Nanobody substitutions at a loop-rich site on EchA17

The site on EchA17, a probable enoyl-CoA hydratase, posed a problem of mixed chemistry, since its loops and neighbouring helices set hydrophobic side chains among charged ones. All structures and outcomes here were computed rather than measured, and may not reflect real binding.

The target sequence was: MTAAAPAAVIERRGAIALITLNRPDVLNAVNSELSMAVGTALQEFNNDPDLRVAVITGAGRAFCAGADLRALAAGERIHAEGHDEWGFAGLVKHFVDKPVIAAVNGFALGGGTEILLACDLAVIAEDTKLGLPEVKRGLAAAAGGLLRLPRQIPLKLALEVALTGEPIDAATAARWGLVNRVAPADQVVEVALELARKIAANAPLAVHASKRVVHRASNFGSDWSDELWEMNADELRTVFRSEDAKEGPRAFAEKRAPRWQGR

The starting nanobody was: QVQLQESGGGLVQAGGSLRLSCAASGRNFSIVADGWYRQAPGKERELVATIRSGGGTSYADSVRGRFTIARDNAKNTVYLQMNSLNPEDTAVYYCNAITLDERLGIYEQYWGQGTQVTVSS

Folding the sequences together gives this model.
């Protein structure tokens, strides 16, 4: 195999960006080239007014096997050159306003699980395991796993995963609410695209603001605090003043499908 | 560690069939996926077929409907049945296994030495 192919590929599926991790010979392990390609693809996706939702998946048999251990052993950096702010895989610290769905088609332990945790929604192959095995190697999950897991599942379950390094299966991940759908591996991308189409059919400004509010609400200790409700009002002000906020009720009254303009 | 040995390659006329075998041996391994790759002269190696430990299969578009991957768990052997062969299928075929090292939580890949398949017109 040659190194001529790009480390990640972006394709359009209507209003959906399909981003494919493309180092299948190394199970899509993250090096600096992959981090740059993904981070650039996310930036382009978020800036393109015709794209509404991204789906991230892996080429071949893996989603992502984590950090490229060979690159690390060689002393190479794995973050994108000049973009330390994007974090691991150009993604885990790279907030975008538009929704991002993980289509976890295969192997995803370690950094692969951390990429899933950084996405807004997840669809997982029925035979895939998730986990943070870094403690078994004398290491720790440094790409957000320890930060995000206890926000997405109950604390004792998060600690069990992080401290034992033992994986969980797809059925367990679904039962704990860590993923939205489980599917056969060859259907994971299509199931993710179907979720993406449901989101893309909605008003873009409302979707973006809803994502921001949902994520930022956890910055506050109480859902009754005045500060939280001021944040909510501030984030939603543009939505309620948008042309789309007028279009939705108008289309309903006129018994037609709404036409969203993103403004 | 896992060692993979391919067999079953050779010369076949167009329209013919071959069955490749890949036997896995070694200690302390749990195979989570098997695959067949091929590499024609001057081309990149491509994934042709894969089978997961749970039985799920996937095929490259170029071979879908003509090739079948199957696994015999008792023999630790994976097969590639190749039907309706054409000259474009001429390549070195490599088997590949992915294991999960449960001690370290690391996926590892192992490759066979390759077996030549030549399809004459």
């Amino acid at each position: 195999m040659t190194a001529a192919a790009p480390a990640a590929v972006i394709e359009r599926r209507g209003a959906i960006a399909l981003i494919t991790l493309n180092r299948p010979d190394v199970l899509n392990a993250v090096n600096s080239e992959l981090s740059m390609a993904v981070g650039t693809a996310l930036q382009e996706f978020n800036n393109d007014p015709d794209l509404r939702v991204a789906v991230i998946t892996g080429a071949g048999r893996a989603f992502c096997a984590g950090a490229d251990l060979r690159a690390l052993a060689a002393g190479e950096r794995i973050h994108a050159e000049g973009h330390d702010e994007w974090g691991f895989a150009g993604l885990v610290k790279h907030f975008v306003d538009k929704p991002v769905i993980a289509a976890v088609n295969g192997f995803a332990l370690g950094g692969g699980t951390e990429i899933l945790l950084a996405c807004d929604l997840a669809v997982i192959a029925e035979d895939t395991k998730l986990g943070l095995p870094e403690v078994k190697r004398g290491l720790a999950a440094a790409a957000g796993g320890l930060l995000r897991l206890p926000r997405q599942i109950p604390l004792k379950l998060a600690l069990e995963v992080a401290l034992t390094g033992e994986p969980i299966d797809a059925a367990t991940a679904a039962r704990w609410g860590l993923v939205n759908r489980v599917a056969p591996a060859d259907q994971v991308v299509e199931v993710a695209l179907e979720l993406a189409r449901k989101i893309a059919a909605n008003a873009p400004l409302a979707v973006h603001a809803s994502k921001r509010v949902v994520h930022r609400a956890s910055n506050f200790g109480s859902d009754w605090s005045d500060e939280l409700w001021e944040m909510n009002a501030d984030e939603l002000r543009t939505v309620f003043r948008s042309e789309d906020a007028k279009e939705g009720p108008r289309a309903f009254a006129e018994k037609r499908a709404p036409r969203w303009q993103g403004r | 560690q896992v060692q993979l040995q391919e067999s079953g390659g050779g010369l076949v006329q167009a329209g013919g069939s071959l069955r490749l075998s890949c036997a896995a041996s070694g200690r302390n391994f749990s195979i989570v996926a098997d695959g067949w790759y091929r590499q024609a002269p001057g081309k990149e190696r491509e994934l042709v077929a894969t089978i997961r430990s749970g039985g799920g299969t996937s095929y490259a578009d170029s071979v879908r409907g003509r090739f079948t991957i199957a696994r015999d768990n008792a023999k630790n052997t994976v097969y590639l049945q190749m039907n309706s062969l054409n000259p474009e299928d001429t390549a070195v075929y490599y088997c590949n296994a992915i294991t999960l090292d449960e001690r370290l939580g690391i996926y590892e890949q192992y490759w066979g030495q390759g077996t030549q398949v030549t399809v004459s017109s």

Numbering runs sequentially along each chain, not by an antibody scheme. Initially, the binder's CDR3 covered target Leu27, Phe107 and Leu109, and its backbone hydrogen-bonded to target Lys136 and Arg137. Binder Tyr37, Asn96 and Gln109 hydrogen-bonded to target Arg61, while Arg52 in CDR2 formed a salt bridge with target Asp127.

When the binder took on Ala33Leu, Ile98Leu and Arg103Lys, the predicted result was a large loss of binding. Ala33 in CDR1 and Ile98 in CDR3 had both rested against target Phe107, whereas binder Arg103 only grazed target Lys136. The leucines may have fitted poorly, but the variant could not be placed reliably on the target.

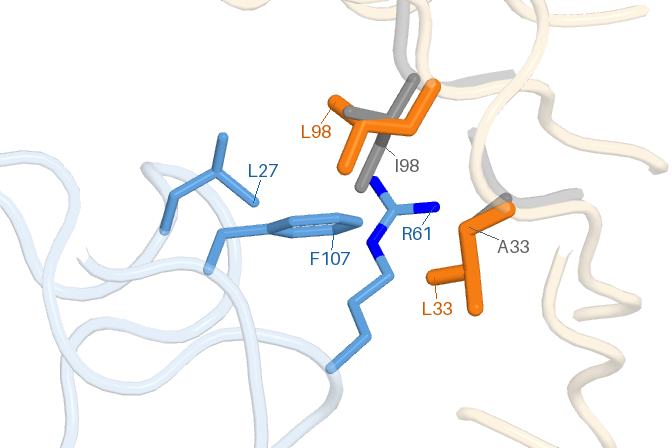
Ile98Leu and Ala33Leu near target Leu27, Arg61 and Phe107, with old side chains gray, new ones orange and target residues blue. These views use one predicted model apiece and draw its polar contacts as dashes; the text counts only contacts that most of the models share.

Gly54Ser left the nanobody a stronger predicted binder. This CDR2 glycine had made no lasting contact, whereas serine lay against target Asp127 and hydrogen-bonded to it. A small hydroxyl donor probably suited that carboxylate, and this became the best design so far.

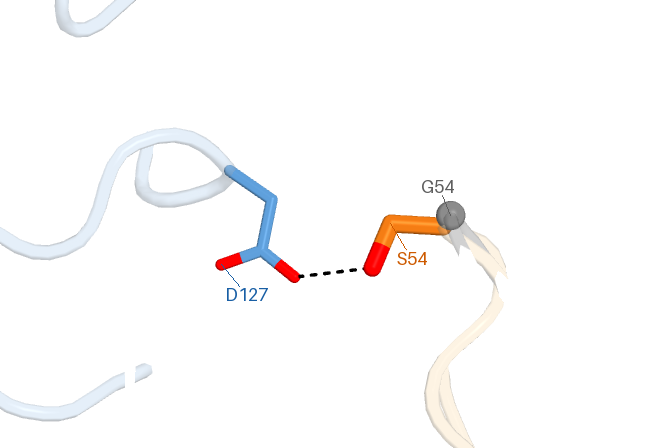
Gly54Ser beside target Asp127.

The Ile106Glu, Tyr107Phe and Gln109Met changes seemed to hurt predicted binding badly. Binder Ile106 had touched target Leu69 and Arg137, binder Tyr107 had covered target Leu27, Phe107 and Leu109, and binder Gln109 had hydrogen-bonded to target Arg61 and the Asp25 backbone. No dependable complex emerged. A charge beside leucine and the loss of the glutamine amide were both plausible causes.

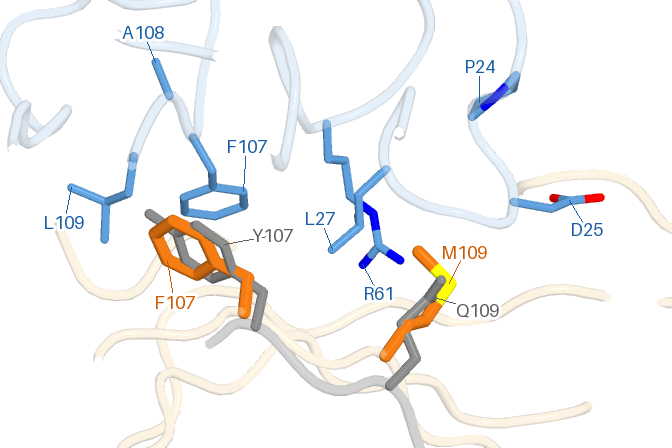
Tyr107Phe and Gln109Met near target Asp25, Leu27, Arg61, Phe107 and Leu109.

Swapping in Arg103Tyr and Ile106Trp weakened modelled binding. Tyrosine, like arginine, merely brushed target Lys136. Tryptophan kept the isoleucine's contact with target Arg137 but lost Leu69. Binder Leu100 also left target Leu109, and binder Tyr107 left target Leu27, suggesting that the added bulk disturbed the loop.

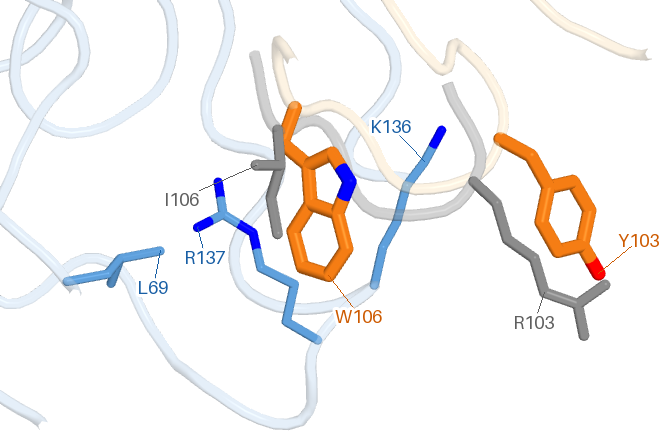
Ile106Trp and Arg103Tyr near target Leu69, Lys136 and Arg137.

With Ile98Trp and Gln109His, the computed result was a large loss of binding. Both original side chains had met target Leu27 and Arg61, and the variant had no trustworthy placement. Two rings may have crowded this shared space or broken the glutamine's hydrogen bonds.

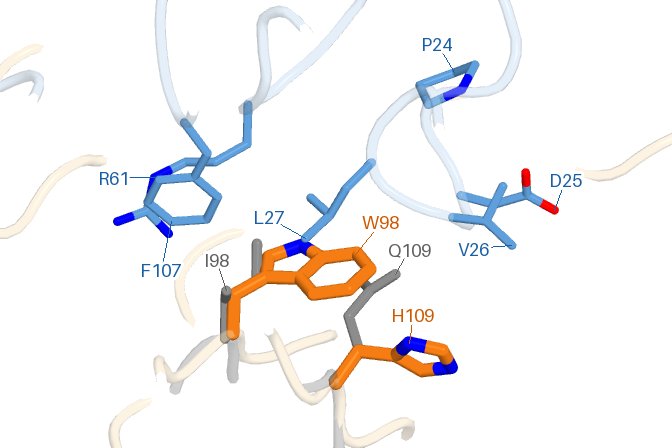
Ile98Trp and Gln109His near target Pro24, Asp25, Val26, Leu27 and Arg61.

Tyr107Val made the nanobody a stronger binder in the prediction, and was carried forward with Ser54. Valine still touched target Leu27 and Phe107, but met Ala65 in place of Leu109. Binder Leu100 now reached target Phe107, while binder Val32 and Ile98 lost it. The smaller hydrophobic side chain apparently let CDR3 settle differently around that ring.

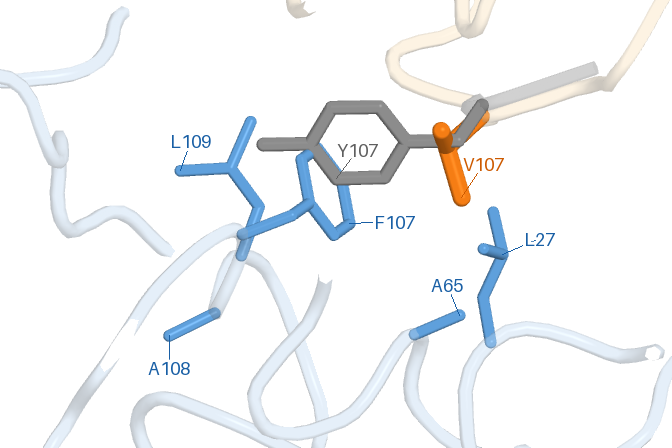
Tyr107Val among target Leu27, Ala65, Phe107 and Leu109.

The Ile98Met and Val107Gln changes appeared to hurt modelled binding severely. Isoleucine had lain against target Leu27 and Arg61, and valine against target Leu27, Ala65 and Phe107. An amide probably suited that nonpolar patch poorly, although without a reliable structure the flexible methionine was also suspect.

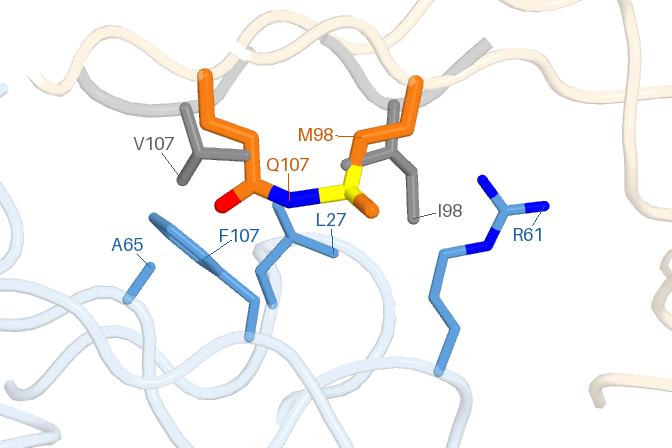
Val107Gln and Ile98Met near target Leu27, Arg61, Ala65 and Phe107.

Swapping in Ala33Asp left predicted binding about the same, and it was not kept. Alanine had only skimmed target Arg61, whereas aspartate formed a salt bridge and a backbone hydrogen bond with it. Binder Gln109 lost its own hydrogen bond to that arginine, so one interaction may simply have replaced another.

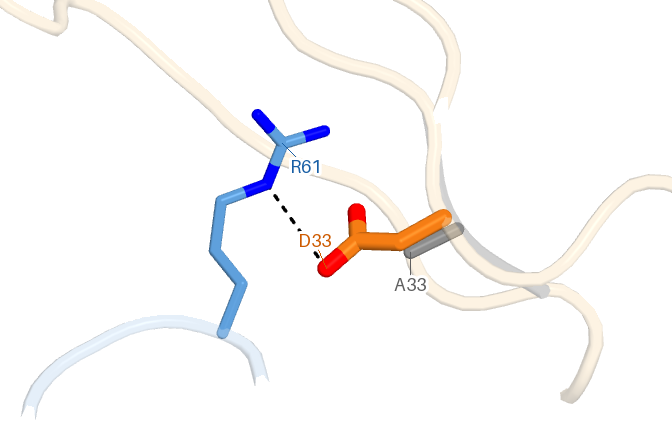
Ala33Asp beside target Arg61.

When the binder took on Thr99Val and Leu104Thr, computed binding improved, and both joined the best design so far. The contacts did not explain the gain. Binder position 99 had no persistent target contact before or after, and position 104 kept its backbone hydrogen bond to target Arg137.

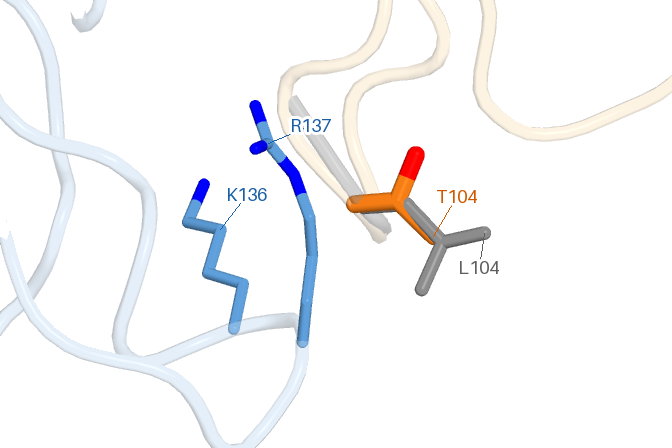
Leu104Thr near target Lys136 and Arg137.

Ile98Leu with Leu100Phe left a weaker predicted binder. Leucine at 98 retained target Leu27 and Arg61, while phenylalanine at 100 kept target Leu109 but lost Phe107. Binder Ile106 and Val107 also parted from target Leu69 and Ala65, respectively, as though the altered shapes had shifted CDR3.

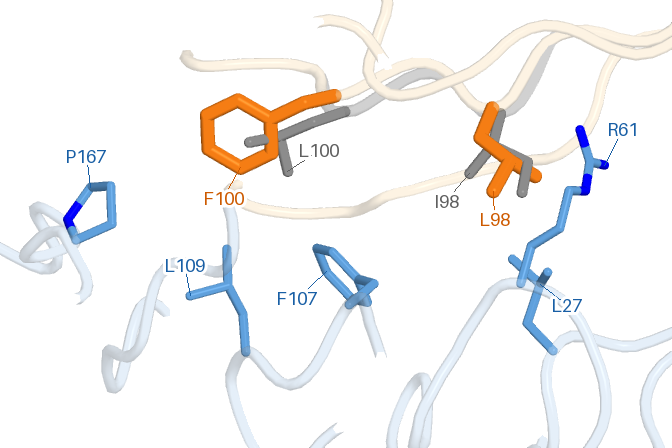
Ile98Leu and Leu100Phe near target Leu27, Arg61, Phe107 and Leu109.

The Asn96Arg, Ile98Leu and Glu102Tyr changes seemed very damaging to computed binding. Asparagine had hydrogen-bonded to target Arg61, isoleucine had leaned on target Leu27 and Arg61, and the glutamate's backbone had bonded to target Lys136. The new contacts were uncertain, but placing one arginine beside another may have caused repulsion.

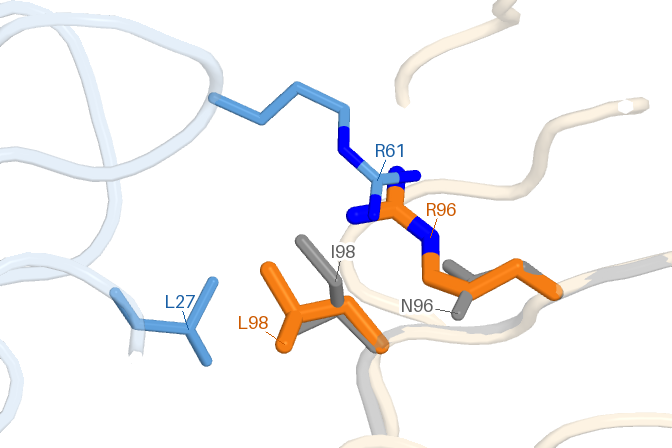
Ile98Leu and Asn96Arg, laid onto the earlier design's pose, near target Leu27 and Arg61.

Swapping in Ser54Gly, Thr104Leu and Val107Tyr, all starting residues, greatly weakened predicted binding. Glycine gave up the hydrogen bond to target Asp127, while leucine kept the backbone bond to target Arg137. Tyrosine traded target Ala65 for Leu109, and target Phe107 passed from binder Leu100 back to Ile98. This agreed with the earlier gains without apportioning them.

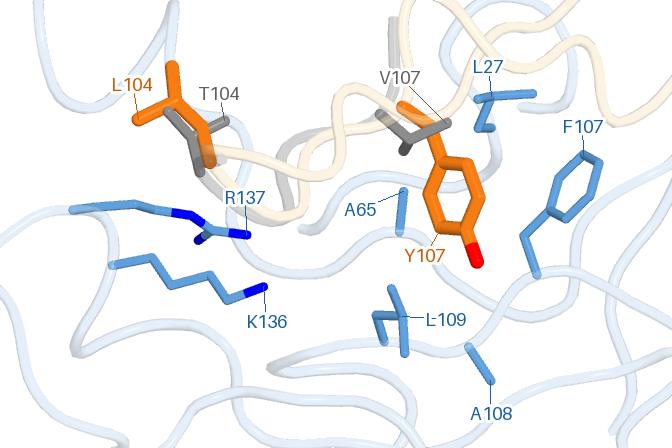
Val107Tyr and Thr104Leu near target Leu27, Ala65, Phe107, Leu109 and Arg137.

With Arg52Lys, Ile98Val and Leu100Ile, the modelled result was a large loss of binding. Besides its salt bridge to target Asp127, binder Arg52 had hydrogen-bonded to the target Asn105 backbone and touched Ala185. Lysine could probably not do all three. The other substitutions may have loosened packing on target Leu27, Arg61, Phe107 and Leu109, but no convincing complex was available to check.

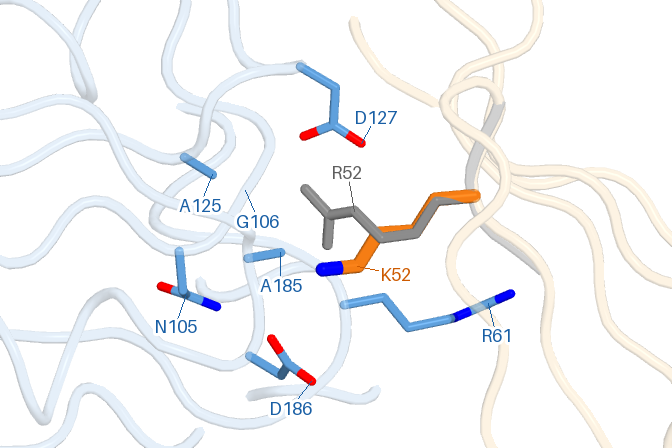
Arg52Lys, laid onto the earlier design's pose, near target Asn105, Asp127 and Ala185.

Leu100Val, Glu102Asn and Gly105Lys left a stronger predicted binder, and all were kept. Valine held target Phe107 but released Leu109, and position 102 lost its backbone bond to target Lys136. Where glycine had made only glancing contact, lysine lay along target Leu109, Pro133, Lys136 and Pro167, with a backbone hydrogen bond to Arg137. Its long aliphatic stem may have outweighed the losses, though it was never tested alone.

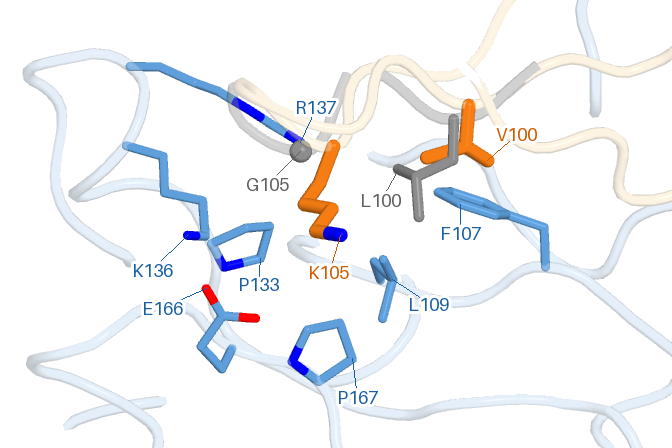
Gly105Lys and Leu100Val near target Phe107, Leu109, Pro133, Lys136, Arg137 and Pro167.

That design was the best overall, with a confidently modelled interface and far better predicted binding than the start. It carried Gly54Ser, Thr99Val, Leu100Val, Glu102Asn, Leu104Thr, Gly105Lys and Tyr107Val.

Its sequence was: QVQLQESGGGLVQAGGSLRLSCAASGRNFSIVADGWYRQAPGKERELVATIRSSGGTSYADSVRGRFTIARDNAKNTVYLQMNSLNPEDTAVYYCNAIVVDNRTKIVEQYWGQGTQVTVSS

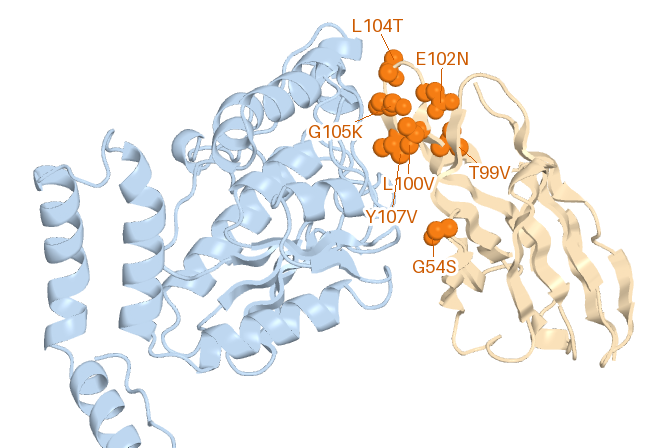
The final complex, with the target pale blue, the binder pale orange and side chains that differ from the start as orange spheres.

The predictions favored compact aliphatic side chains at binder positions 98, 100, 106 and 107, covering target Leu27, Ala65, Leu69 and Phe107, with binder Lys105 reaching target Leu109 and the neighbouring prolines. They also favored polar partners for the target's charges: binder Arg52 and Ser54 for Asp127, binder Tyr37, Asn96 and Gln109 for Arg61, and the binder backbone at 104 and 105 for Arg137. Binder Glu108 added a salt bridge to target Arg70 in the final model.

The changes to avoid were replacing binder Arg52, Asn96, Ile98 or Gln109, putting large rings at 98, 100 or 106, and putting charged or amide side chains at 106 or 107. Each was tried only alongside other substitutions, so these warnings remained inferences.